# Shaping a minibinder against phytanoyl-CoA dioxygenase

The target is a phytanoyl-CoA dioxygenase. Its binding site consists mostly of strands and loops, where aromatic and aliphatic side chains lie among charged ones.

Target sequence: MRARLADRGYARWDGRLDAAACDALADLFGHLPPDQPGLRIDPTRCAALAAYRAIAPTLIDLLGPRARPVRALLFDKRDGANWALGWHQDRTVEVAEWIDVPGFGPWTRKQDRLHVAPPIAVLTAMVTVRLHLDPVGPDNGPLHVAPGSHRLGVIAEAAIDAVVERCGSAVCLAEAGDIWFYATPILHGSARAASGRRRRVLQMDIAAADLPGGLRWAADAL

The starting minibinder, 85 residues long: MTLEEQVKKFLEIVRAAAENGKVVKSVSFYLSDMKELREIYKEKKKIAKIFGPKMTARLSNDGTLTVVYTAKSGEEVWFAFEVFG

Predicted complex (target, then binder):
Amino acid sequence: MRARLADRGYARWDGRLDAAACDALADLFGHLPPDQPGLRIDPTRCAALAAYRAIAPTLIDLLGPRARPVRALLFDKRDGANWALGWHQDRTVEVAEWIDVPGFGPWTRKQDRLHVAPPIAVLTAMVTVRLHLDPVGPDNGPLHVAPGSHRLGVIAEAAIDAVVERCGSAVCLAEAGDIWFYATPILHGSARAASGRRRRVLQMDIAAADLPGGLRWAADAL
Amino acid sequence: MTLEEQVKKFLEIVRAAAENGKVVKSVSFYLSDMKELREIYKEKKKIAKIFGPKMTARLSNDGTLTVVYTAKSGEEVWFAFEVFG
């Protein structure tokens, strides 16, 4: 895992979640409104999942003993709540309180949760994981990544196409229970799910370090 | 109803709630791609006319347009137009 993430910025977990772990993940989606594409959830709920316990040793090896979920999202692509997001970097973290710290900003609220854009060093110390509940073939909106782009710091919007052209593109196909890991700053995106298909994903951002300047991860204040 | 009209109607409801002592911190609208989001951003001057100089708007390439409205009470209401991510 470590060598693959350092080199390419992404890798599939060598295991696969069993049916009981997938069923427990599916229960999280029971609270998602029918016309809403996804739900931001309390990341401390993820730490209690059997699915998280299965990958926790790998995350501790990558990030250290304080590795924990600091943000969590449910994606549920389906007819009536489908979308596509092109090449981008994840640029924000979820925090408990607004504290002005040099290098932090801009601020936003998403589903009533406070977010801030941190210095790139915060993001480079993080790993993102995607836990798949549904099969993801070539036509069902797979995650795609630009391998090696995780090392380039903040990539300006105008430079993204040139960076993708230089790095190439890799497609992260999945079976139900597969987990993809990626370095949080990697350029990535995904297309719409196919008509009549469903694509459920739990995404978690994992960090070990504390935030500077008295800022706290939302997860640490619950 | 257009997205501009939905935003205007919702802002009036939120403002009235805040004036009656109810707290509303944020509202989210969901879009299916960045093309829709950029079209809304191009119309930000129309949205600004609804609320005057107390409105700010910021677009990011991570799929979020943030619009902040400050009520007369000083409370901020955050509108997030998201291509969810």

Nothing here rests on measurement: structures and outcomes alike are predicted.

At the outset, the binder's first strand meets target Gln36, Pro37, Arg109, Gln111 and Asp112, while its fourth strand and tail reach target Phe75, Trp83 and Leu85, among others. Each step makes one substitution in the best design so far, called the reference.

## The first strand and the loop between strands 2 and 3

For the Y30K variant, the predicted affinity declines sharply. Binder Tyr30, on the first strand, rests against target Gln36 and Pro37 and hydrogen-bonds to target Gln111. With lysine, the binder cannot be placed reliably. Aromatic rings stack well on proline, and a flexible, charged chain is probably a poor replacement.

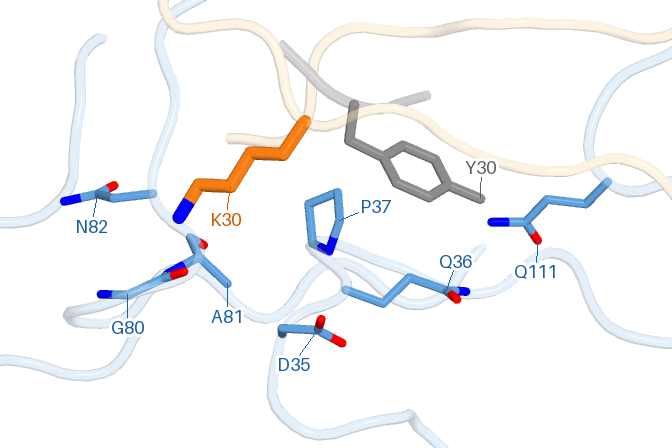
Y30K overlaid on the reference pose, with the old side chain gray, the new one orange and target residues, including Gln36, Pro37 and Gln111, blue. These views use one predicted model apiece and draw its polar contacts as dashes; only those that persist from model to model count as bonds in the text.

Taken on its own, D62G appears to disfavor binding in the model. Asp62, in the binder loop between strands 2 and 3, forms a salt bridge with target Lys110. Glycine makes no lasting contact, and binder Arg58 also loses its hydrogen bond to the target Trp107 backbone. These losses, or a floppier loop, may be responsible.

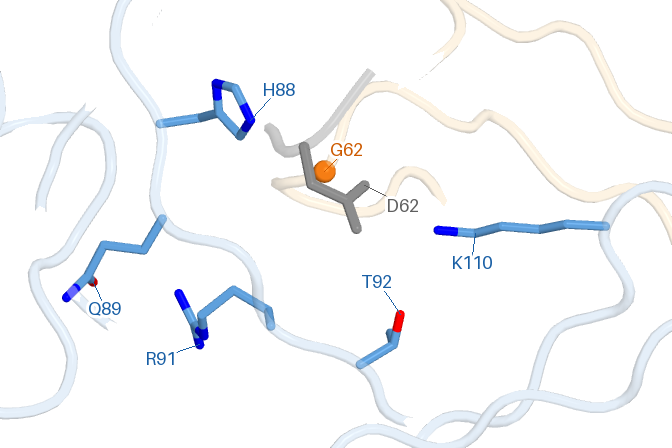
D62G beside target His88, Arg91 and Lys110.

If the binder carries N61E, it is expected to bind less strongly. In the same loop, Asn61 lies against target Glu157, whereas glutamate pairs with target Arg91 instead. An acid may be unwelcome near Glu157, and the new salt bridge apparently does not make up for the lost packing.

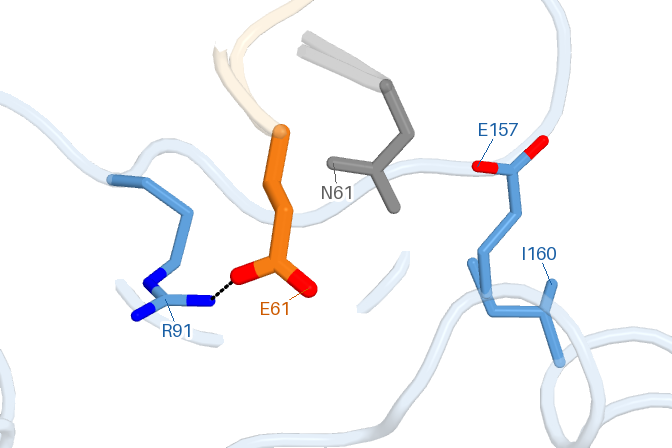
N61E with target Arg91, Glu157 and Ile160.

The predicted affinity conferred by Y30R trails far behind that of the reference, still the starting design. The binder tyrosine's contacts with target Gln36, Pro37 and Gln111 give way to a complex with no dependable arrangement. Arginine has a flat end that donates hydrogen bonds, yet seems unable to stand in for the ring.

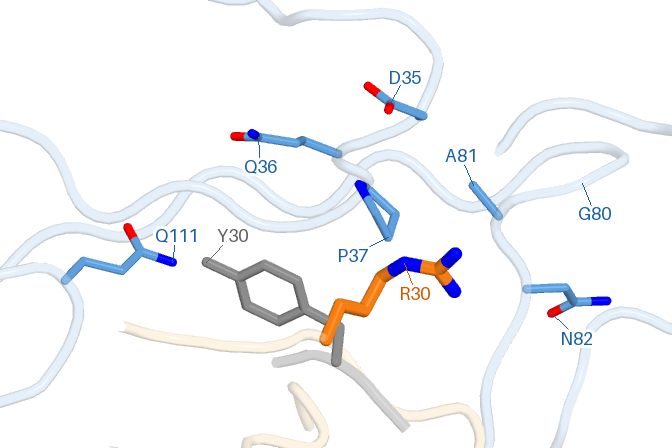
Y30R near target Gln36, Pro37 and Gln111.

S28D, applied to the first strand, yields a tighter predicted binder and becomes the reference. Binder Ser28 only grazes target Gln111, while aspartate packs against it and hydrogen-bonds to its backbone. A carboxylate is a good acceptor for a backbone amide, which plausibly explains the gain. Meanwhile, target Lys110 loses its salt bridge to binder Asp62 and its packing with binder Thr64.

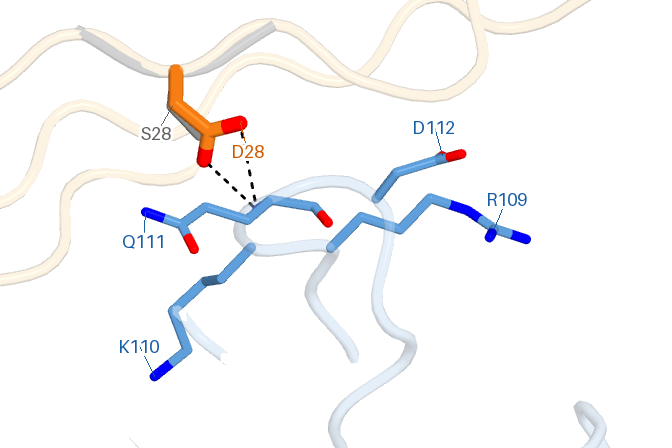
S28D alongside target Arg109, Lys110, Gln111 and Asp112.

For the S26L variant, computed affinity falls steeply. Binder Ser26, on the same strand, sits against target Arg109 and hydrogen-bonds to the target Asp112 backbone. With leucine, no trustworthy binding geometry emerges. The larger side chain has no hydroxyl and probably fits this polar spot badly.

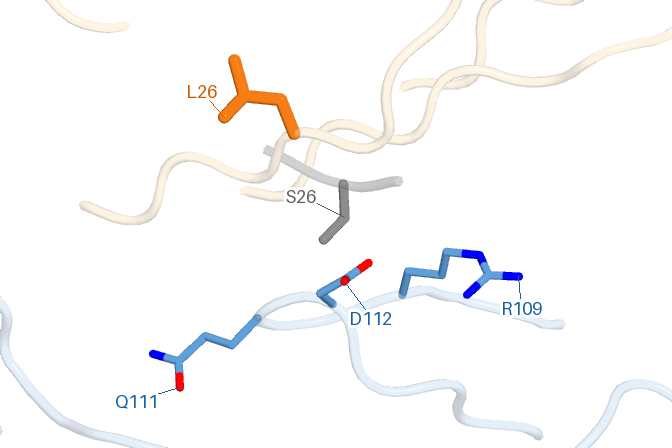
S26L overlaid on the reference pose, with target Arg109, Gln111 and Asp112.

Taken alone, S32D is predicted to weaken binding. Binder Ser32, just beyond the first strand, hydrogen-bonds through its backbone to target Ala84 and Arg192, and through its hydroxyl to Arg192. Aspartate keeps only the backbone bonds and forms no salt bridge with the arginine, although binder Asp62 regains its bridge to target Lys110. Hydroxyl geometry may matter more here than opposite charge.

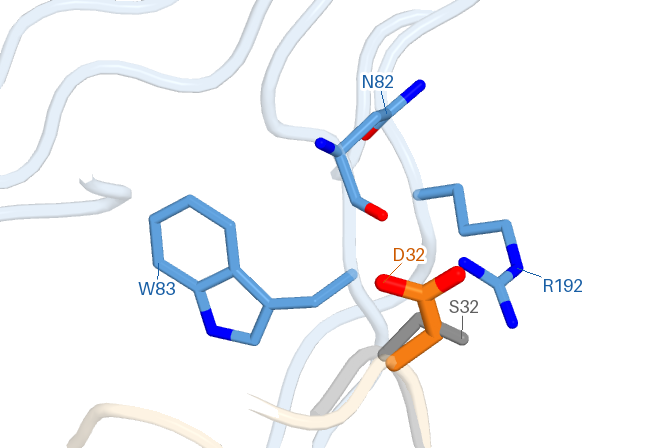
S32D with target Asn82, Trp83 and Arg192.

## The surface around target Leu85 and His88

With G85V, the binder is expected to hold the target less strongly. Its terminal glycine only brushes target Arg40, Leu73, Phe75 and Leu85. Valine packs against target Leu85 and His88, and binder Thr64 engages target Lys110, but binder Phe84 stops packing on target Trp83. Extra bulk at the tip may unsettle its neighbor.

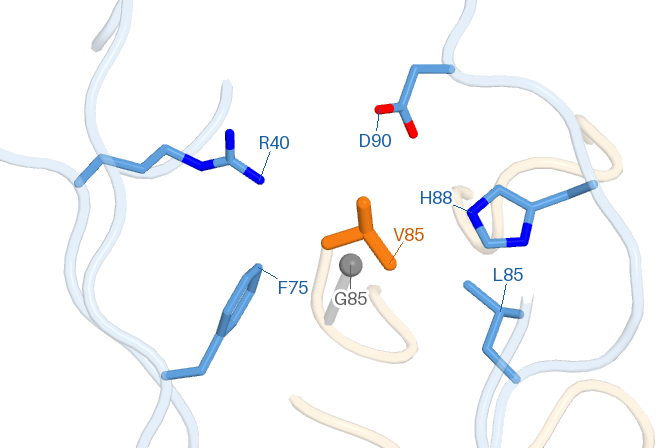
G85V among target Arg40, Phe75, Leu85 and His88.

The modelled affinity conferred by D62W roughly equals that of the reference, so aspartate stays. By now binder Asp62 makes only glancing contacts, whereas tryptophan lies across target His88, Arg91 and Thr92. Covering this largely polar patch may return no more than it costs to displace water.

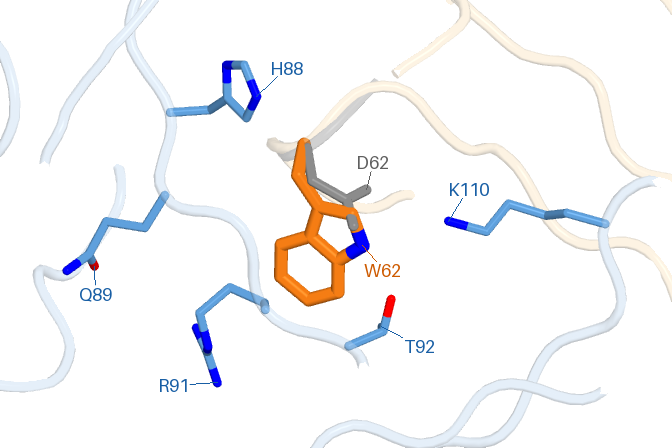
D62W against target His88, Arg91 and Thr92.

N61R yields a binder predicted to be about equivalent to the reference, and is not kept. Where binder Asn61 simply leans on target Glu157, arginine packs against target Glu157 and Ile160, hydrogen-bonds to the target backbone at Trp87 and Glu157, and forms a salt bridge with target Asp161. Binder Ser60 also gains a bond to Glu157. The cost of immobilizing a long, well-hydrated side chain may cancel these gains.

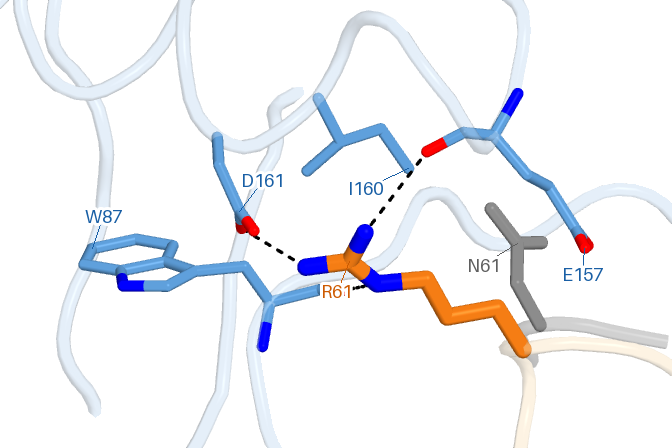
N61R with target Trp87, Glu157, Ile160 and Asp161.

For the G63M variant, predicted affinity holds about steady, leaving the reference unchanged. Binder Gly63, on strand 3, scarcely reaches target Leu85, while methionine contacts both Leu85 and His88. Elsewhere, binder Asp28 gains packing on target Lys110 and the adjacent loop shifts its contacts toward target Arg91 and Thr92. However, binder Met34 leaves Leu85 and binder Thr66 loses its hydrogen bond to target Thr108, suggesting an even trade.

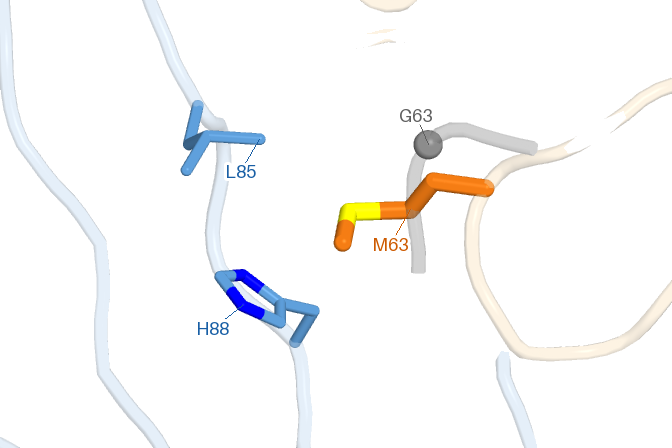
G63M next to target Leu85 and His88.

## The tail and the second helix

On its own, F84M appears to favor binding in the model, and it joins S28D in the reference. Binder Phe84, in the tail, nestles among target Pro37, Gly38, Leu39, Arg40, Leu73, Phe75 and Trp83. Methionine retains packing with Pro37, Gly38, Phe75 and Trp83, plus the backbone hydrogen bond to Trp83. Binder Ser32 now also touches Trp83, while binder Lys25 approaches the like-charged target Arg109. A flexible hydrophobic chain may fit this pocket more comfortably than a rigid ring, despite touching less of it.

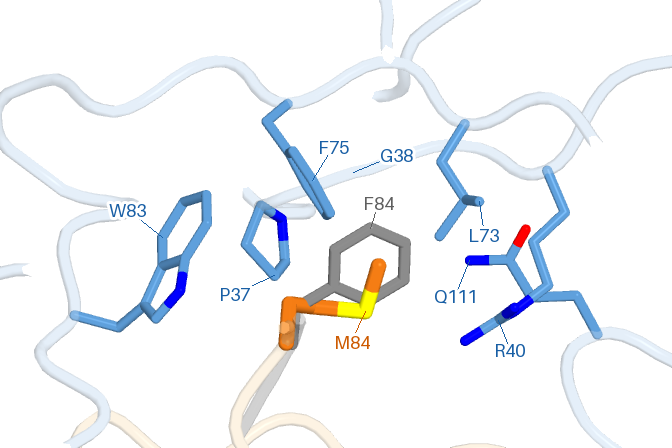
F84M amid target Pro37, Gly38, Phe75 and Trp83.

If the binder also takes K44I, it is predicted to bind more strongly, and this substitution is carried forward. Neither lysine nor isoleucine at this position in helix 2 has a stable contact with the target. Binder Ser26 does trade a hydrogen bond to the side chain of target Asp112 for packing and a bond to its backbone. The contacts do not clearly explain the gain; an effect on the binder's own fold is possible.

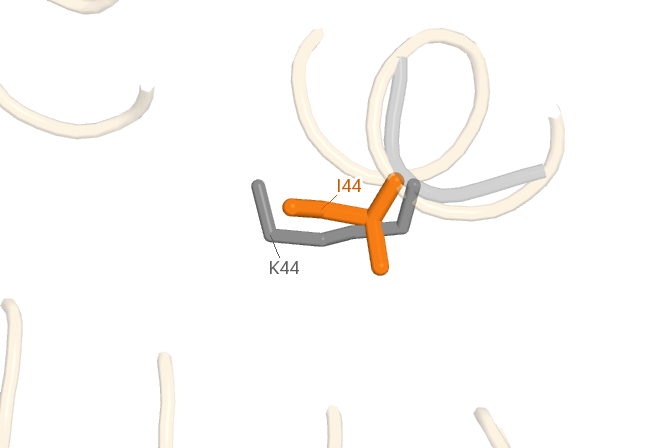
K44I, with no target residue near enough to be drawn.

## Along the first strand

The computed affinity conferred by K25R is about level with that of the reference, so lysine remains. Binder Lys25, just before the first strand, lies close to target Arg109. Arginine adds packing there and a salt bridge to target Asp112, but the like charges remain neighbors, which may limit the benefit.

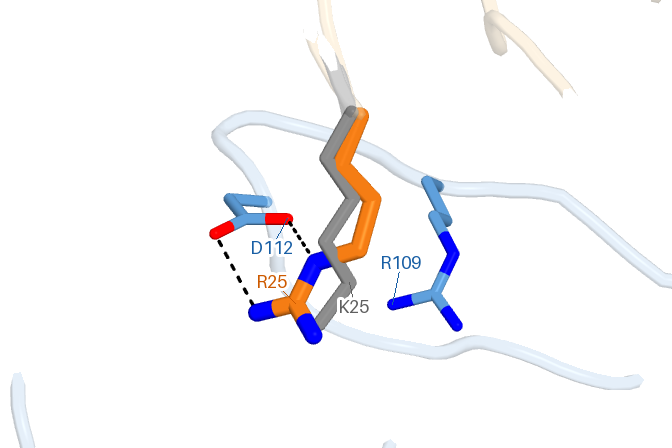
K25R with target Arg109 and Asp112.

Y30R, applied to the current reference, yields a much looser predicted binder. Arginine keeps the binder tyrosine's contact with target Pro37 but loses those with target Gln36 and Gln111. Binder Ser32 and Ala80 also lose their packing on target Trp83 and Lys110, respectively. New polar links, from binder Asp62 to target Lys110 and binder Gly85 to target Arg130, do not compensate. As before, a long cation seems unable to reproduce the ring's fit.

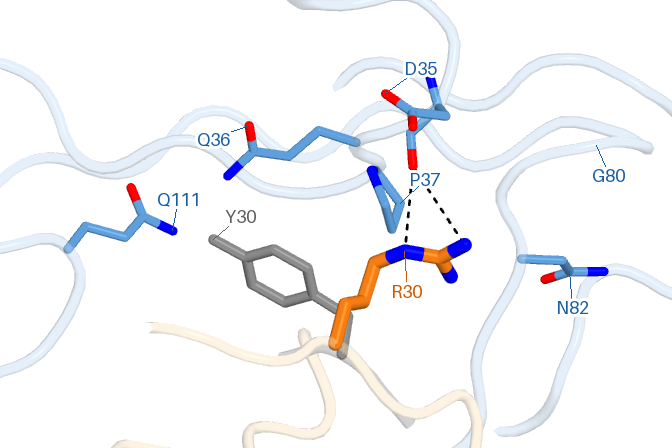
Y30R beside target Gln36, Pro37 and Gln111.

## The whole interface

The best design combines S28D, F84M and K44I. Its interface is modelled with confidence, and it is predicted to bind far better than the starting design.

Final sequence: MTLEEQVKKFLEIVRAAAENGKVVKSVDFYLSDMKELREIYKEIKKIAKIFGPKMTARLSNDGTLTVVYTAKSGEEVWFAFEVMG

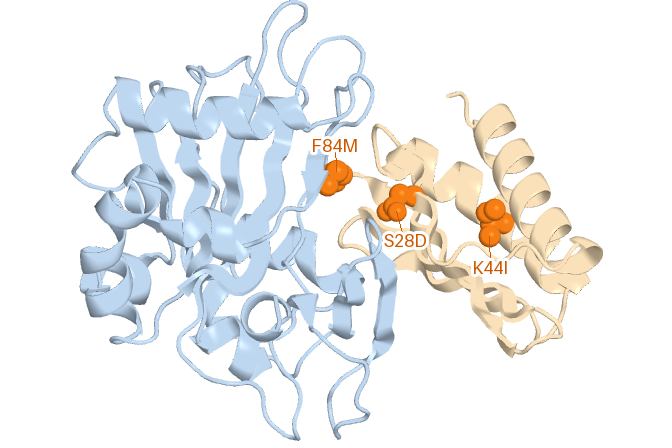
The final complex, with the target pale blue, the binder pale orange and the side chains from S28D, K44I and F84M as orange spheres.

The predictions favor a closely fitted first strand on the binder: a small hydroxyl side chain at 26 for target Asp112, aspartate at 28 for the target Gln111 backbone, and tyrosine at 30 over target Gln36 and Pro37. Just beyond it, serine at 32 suits target Arg192. In the tail, they favor a pliable hydrophobic methionine at 84 against target Phe75 and Trp83, followed by glycine. Isoleucine is preferred to lysine at binder position 44, for unclear reasons.

The predictions argue most strongly against lysine or arginine at binder position 30 and leucine at 26. They also disfavor aspartate at 32, glutamate at 61, glycine at 62 and valine at 85. Arginine at 25 or 61, tryptophan at 62 and methionine at 63 are tolerated, but their added contacts bring no clear predicted gain.